# Editing a minibinder against acylphosphatase

The target is acylphosphatase from Trypanosomatidae.

Target sequence: MSVVSPENTTLKLRHIFVTGKVQGVFFRKYTQKTAREYGVTGWVRNTTDGRVEMVAEGTIEQIGFLERWCHSGSPRSSVTAVVADDIPQEEDRHVRRFTSFEIVS

Starting binder: DDDDDDGEPTEEDLELFRERAAEMNRALIREVREALRRGGLSPAQRRKYERELAFYERMLANLEAEIAAARAQ

Computed backbone of the complex, before any changes:
Amino acid sequence: MSVVSPENTTLKLRHIFVTGKVQGVFFRKYTQKTAREYGVTGWVRNTTDGRVEMVAEGTIEQIGFLERWCHSGSPRSSVTAVVADDIPQEEDRHVRRFTSFEIVS
Amino acid sequence: DDDDDDGEPTEEDLELFRERAAEMNRALIREVREALRRGGLSPAQRRKYERELAFYERMLANLEAEIAAARAQ
């Protein structure tokens, strides 16, 4: 019987705020598109103070790409800051908390 | 304040997005290849970079296919 070792797929949760000209420029739609294409689950929203806020779940590689993308942002955006923090988890996780990547209120 | 309610990005903006994403993958691939070439990595660090490289290469290939499909329309 062939045995293929599973990849190490430890999941992270990142909490990210994006500042700049980031509302009214389809930032959330492009975030969702990028996240879905790169296997990141979670959510994104516009904040009342003019930022974009998201929670990203995925492997280090998946989240890293999305976070790097946030520095460029959507075509019409102008990003001035990306602030990201790990959301604490007690143990390594291999099962997703989120089933997709959604734009929320 | 929901600019996504009734609108869609233009095809011009989608093309720009795809091209920027492709360039970002290429830049990351170059960075990881350089790190692997320099040496001095622990076995764990080398495996991490190899996983990153495989991921970025796969994503770039998918993105290039998407660009090609969009241009065929």

All structures and binding outcomes here are computed predictions, untested by experiment.

## Trial 1: D13Y

Binder Asp13, in helix 1, rests against target Pro75 and forms a salt bridge with Arg76. Is the D13Y variant predicted to bind better or worse than its parent, the starting design?

Prediction: Far worse. The variant cannot be placed reliably on the target, so its contacts are unknown. Losing the charge pair is a plausible cause. Asp13 stays.

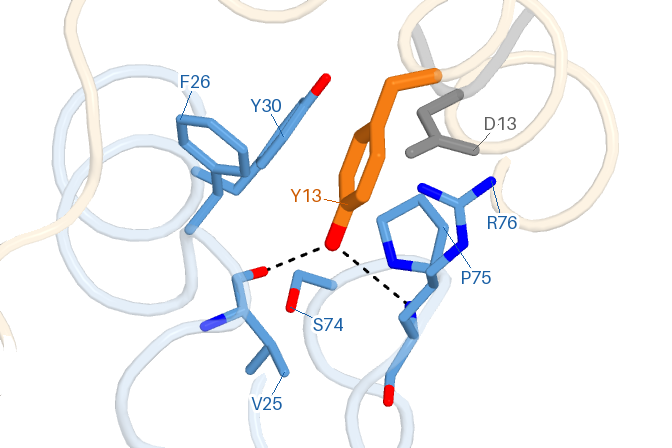
D13Y near target Phe26, Tyr30, Pro75 and Arg76, with the old side chain gray, the new one orange and target residues blue. Each close-up shows one of several predicted models, with close polar atoms joined by dashes; the discussion ignores those that don't recur across predictions.

## Trial 2: D13G

Glycine removes that same binder side chain from beside target Pro75 and Arg76. Does D13G reduce predicted affinity?

Prediction: Yes, it reduces it. The backbones of binder Gly13 and Leu14 gain hydrogen bonds to target Tyr30, but these and some new packing apparently cannot replace the aspartate's contacts. The edit is dropped.

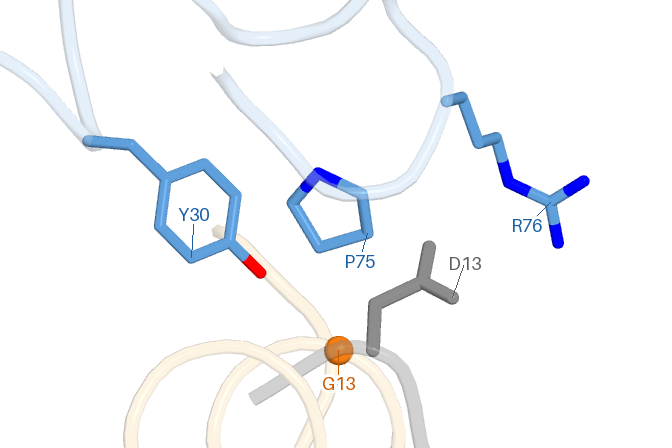
D13G with target Tyr30, Pro75 and Arg76.

## Trial 3: R51Y

Binder Arg51, in helix 2, only grazes target Glu61. Does modelled binding survive R51Y intact?

Prediction: Yes, essentially intact. Tyrosine brushes target Asn8 instead, and trading one marginal contact for another probably matters little. The parent is unchanged.

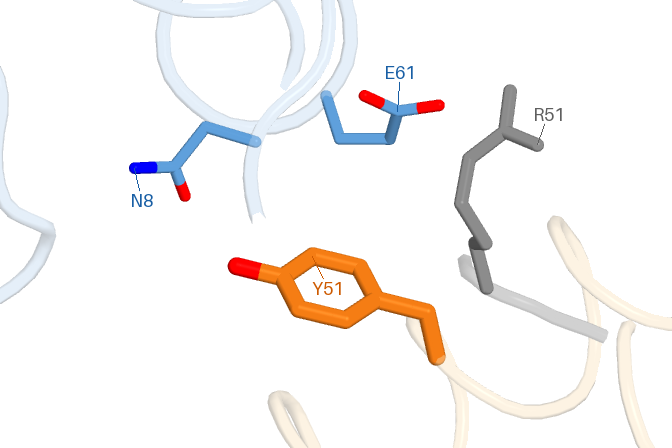
R51Y with target Asn8 and Glu61.

## Trial 4: L63V

Binder Leu63, in helix 2, makes faint contact with target Tyr38. Going by predicted binding, is L63V an edit you would regret ordering?

Prediction: No, computed binding improves greatly. Val63 has no lasting target contact, while binder Glu31 gains a salt bridge to target Arg68. The smaller side chain may let the helices settle differently, though the local contacts do not explain the gain. L63V joins the parent.

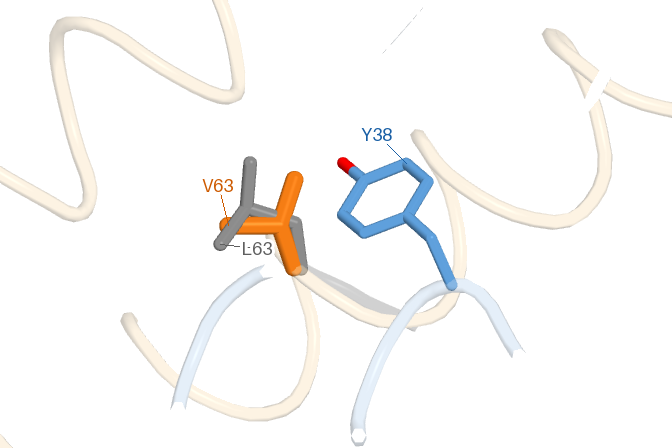
L63V with target Tyr38.

## Trial 5: F55Q

Binder Phe55, in helix 2, lies against target Tyr38, Glu61 and Gln62. Is the F55Q variant expected to bind more tightly than the parent?

Prediction: No, less tightly. Glutamine only skims target Tyr38 and Gln62, suggesting that a flexible polar chain cannot supply the ring's broad packing surface. Phe55 stays.

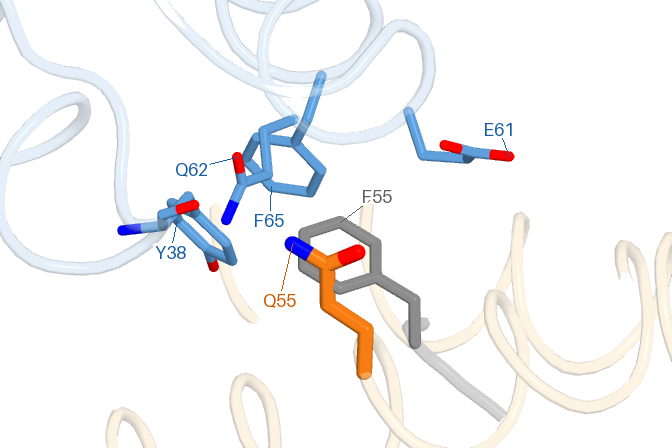
F55Q with target Tyr38, Glu61, Gln62 and Phe65.

## Trial 6: F17Y

Binder Phe17, in helix 1, nestles among target Tyr30, Lys33 and Trp69. If you order F17Y, should you expect better or worse binding than the parent's?

Prediction: Better; modelled binding improves. Tyrosine keeps that packing and adds hydrogen bonds to target Thr34 and Glu37, so its hydroxyl probably helps by reaching polar partners beside the aromatic patch. Elsewhere, binder Tyr56 meets target Glu61, and binder Arg51 leaves target Asn8. F17Y is carried forward.

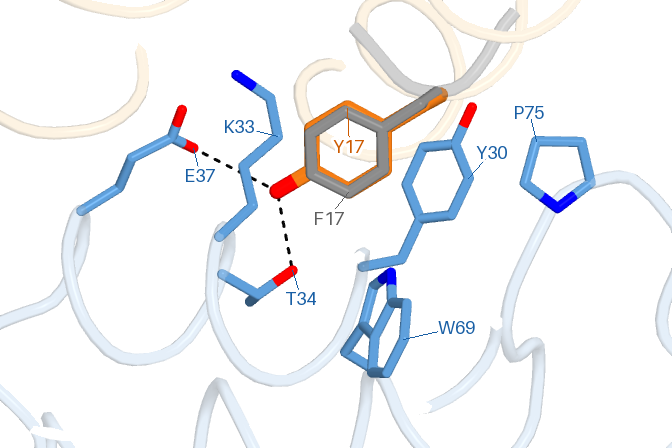
F17Y with target Tyr30, Lys33, Thr34, Glu37 and Trp69.

## Trial 7: D13Y

With Val63 and Tyr17 in the parent, binder Asp13 still touches target Pro75 and pairs with Arg76. Does D13Y reduce predicted affinity in this setting?

Prediction: Yes, sharply. Tyr13 hydrogen-bonds to the backbone of target Val25 and Arg76 and presses against Phe26, Tyr30, Pro75 and Arg76. However, the salt bridge is gone and the binder shifts, its Tyr17 losing target Glu37 and Trp69 and its Leu14 losing target Tyr30. The bulky ring seems to make its contacts at the expense of more valuable ones. Asp13 stays.

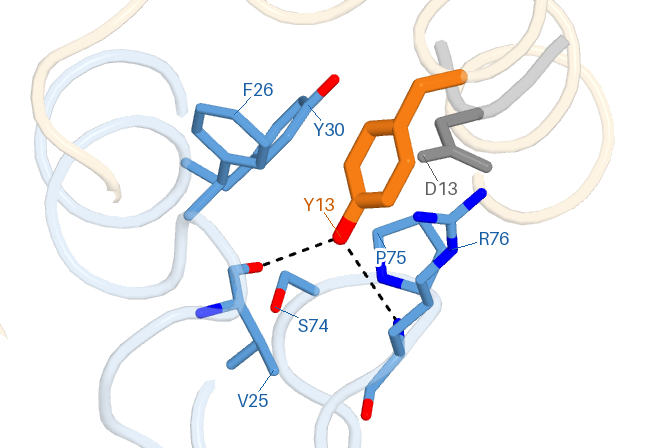
D13Y with target Val25, Phe26, Tyr30, Pro75 and Arg76.

## Trial 8: N62R

Binder Asn62, in helix 2, has no consistent partner on the target. Does computed binding survive N62R intact?

Prediction: Yes, it is about the same. Arginine forms a hydrogen bond to the backbone of target Glu37, perhaps too exposed to water to add much. The edit is not kept.

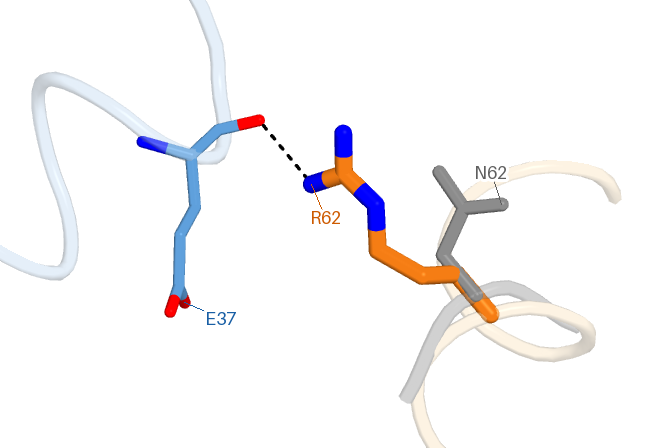
N62R with target Glu37.

## Trial 9: G7A

Binder Gly7, in the N-terminal loop, hydrogen-bonds through its backbone to target Lys29. Would the binding predictions make you regret ordering G7A?

Prediction: Probably; expected binding gets worse. Alanine loses that bond and only brushes target Phe26. Glycine may permit a backbone shape that alanine disfavors. Gly7 stays.

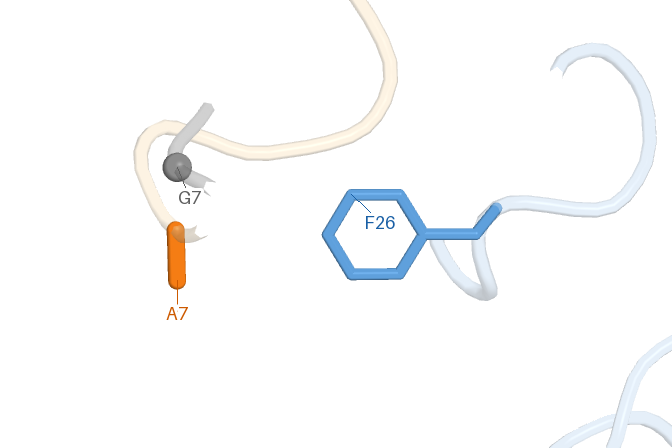
G7A with target Phe26.

## Trial 10: R51Q

In the current parent, binder Arg51 forms a salt bridge with target Glu61. Is the R51Q variant predicted to bind more tightly?

Prediction: No, less tightly. Glutamine settles against target Asn8, and target Glu61 loses both the bridge and its packing with binder Tyr56. The parent in trial 3 had neither contact to lose, which may explain why tyrosine was tolerated there. Arg51 stays.

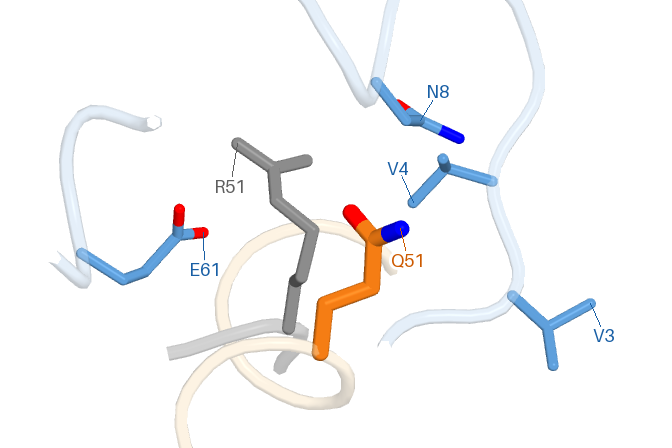
R51Q with target Val3, Val4, Asn8 and Glu61.

## Trial 11: E8I

Binder Glu8, in the N-terminal loop, lightly touches target Phe26. Should someone ordering E8I expect better or worse binding than the parent's?

Prediction: Worse; computed binding drops. Isoleucine touches target Phe26 just as lightly, and binder Arg51 picks up target Asn8. These contacts do not explain the loss. Glu8 stays.

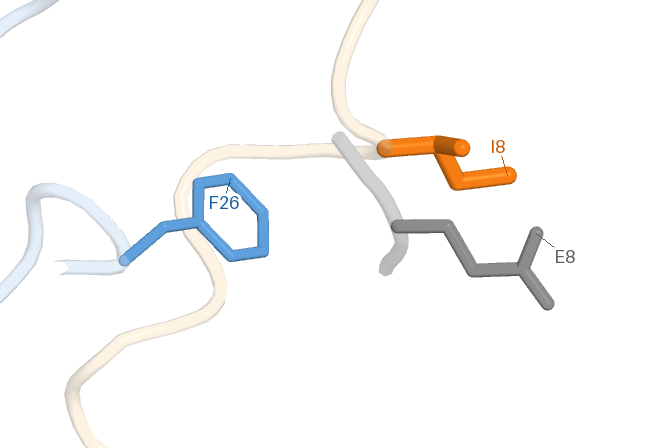
E8I with target Phe26.

## Trial 12: M24L

Binder Met24, in helix 1, sits against target Phe65, Arg68 and Trp69. Does M24L reduce modelled affinity?

Prediction: No, it raises it. Leucine keeps the same partners. Being branched and less flexible, it may fit this largely aromatic surface while giving up less freedom of motion. M24L joins the parent.

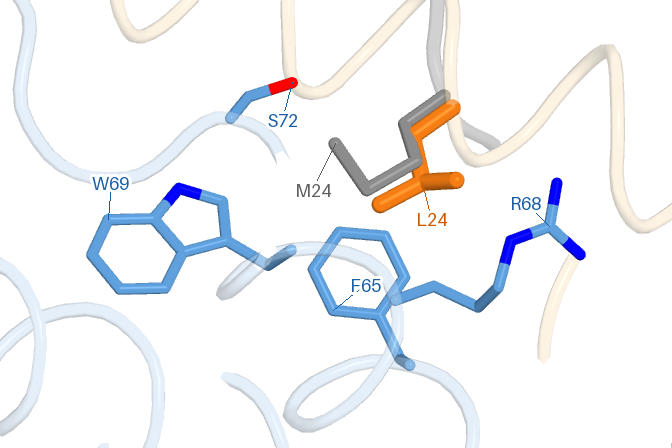
M24L with target Phe65, Arg68, Trp69 and Ser72.

## Trial 13: L16I

Binder Leu16, in helix 1, leans on target Pro75. Does predicted binding survive L16I intact?

Prediction: Yes, with little change. Isoleucine also meets the proline, and binder Asp4 gains contact with target Gly24. Either hydrophobic isomer seems adequate here. The parent keeps Leu16.

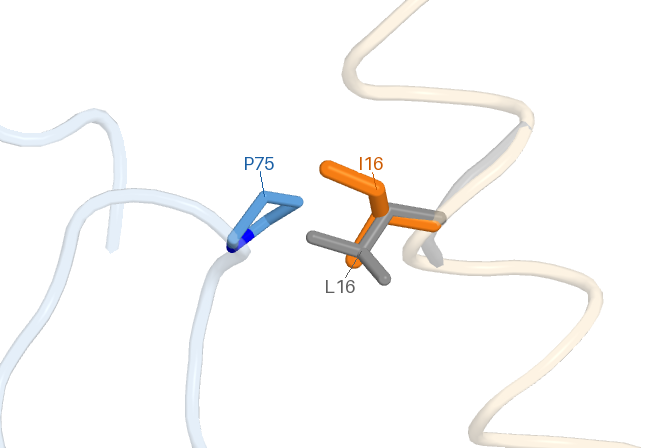
L16I with target Pro75.

## Trial 14: A44R

Binder Ala44, in helix 2, makes no stable contact with the target. Is A44R an order to regret, as far as modelled binding goes?

Prediction: Not really; predicted binding is about the same. Arginine forms a salt bridge with target Glu7, but a pairing so near the target's N-terminus may be too mobile to help. Ala44 stays.

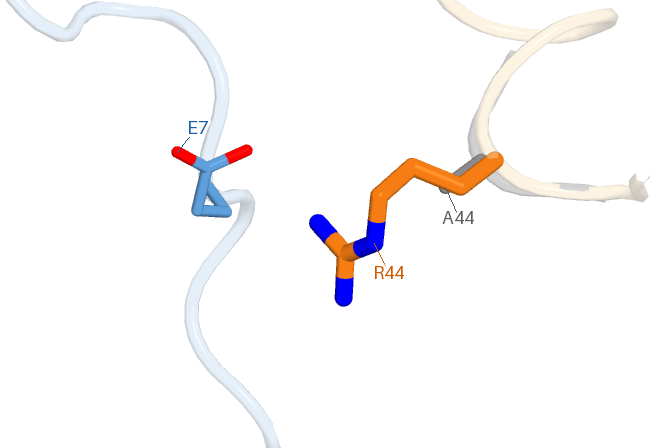
A44R with target Glu7.

## Trial 15: R46L

Binder Arg46, in helix 2, lacks any regular target partner. Is the R46L variant expected to bind more tightly than the parent?

Prediction: No, about as tightly. Leucine finds no partner either, so this position probably lies outside the interface. The parent is unchanged.

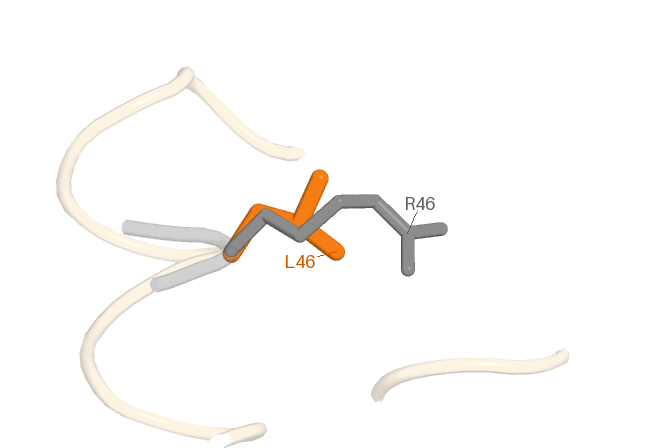
R46L, with no target residue near enough to draw.

## Trial 16: M59H

Binder Met59, in helix 2, rests on target Tyr38. If ordered, would the M59H variant be expected to bind better or worse than the parent?

Prediction: Neither; it is about the same. Histidine also lies against target Tyr38, its ring apparently offering comparable packing. Met59 stays.

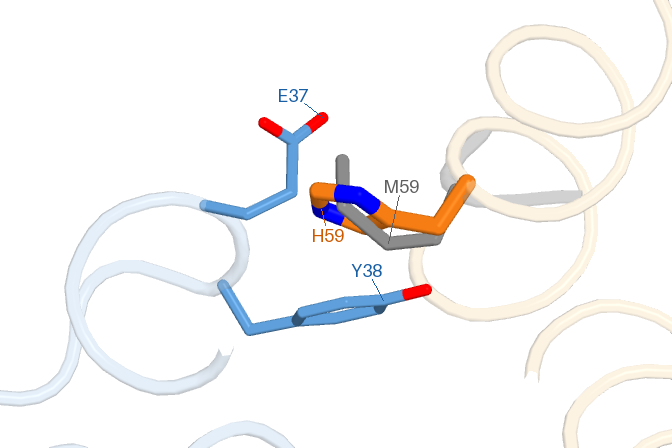
M59H with target Glu37 and Tyr38.

## What this target wants from a binder

The best design combines F17Y, M24L and L63V. It is predicted to bind far better than the starting design, and its interface is modelled with confidence.

Final binder: DDDDDDGEPTEEDLELYRERAAELNRALIREVREALRRGGLSPAQRRKYERELAFYERMLANVEAEIAAARAQ

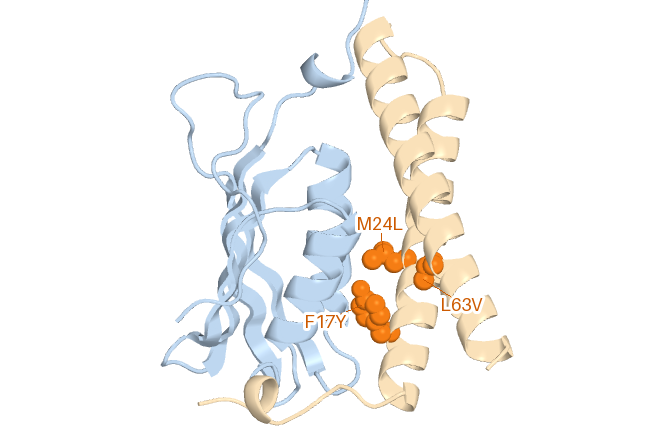
The final complex, with the target pale blue, the binder pale orange and the side chains changed by F17Y, M24L and L63V as orange spheres.

On binder helix 1, the predictions favor aspartate at 13 to pair with target Arg76, and tyrosine at 17 to pack among target Tyr30, Lys33 and Trp69 while bonding to Thr34 and Glu37. They prefer leucine to methionine at binder position 24, against target Phe65, Arg68 and Trp69.

On helix 2, they favor phenylalanine at 55 against target Tyr38, and arginine at 51 when it can pair with target Glu61. Valine at binder position 63 brings a large predicted gain, apparently indirectly. In the binder's loop, they favor keeping Gly7 and, for unclear reasons, Glu8.

The edits to avoid, by these predictions, are those that remove the binder's charge at 13, swap its ring at 55 for a flexible polar chain, or break an established salt bridge at 51. The substitutions tried at binder positions 16, 44, 46, 59 and 62 make little difference, even when they add a hydrogen bond or salt bridge.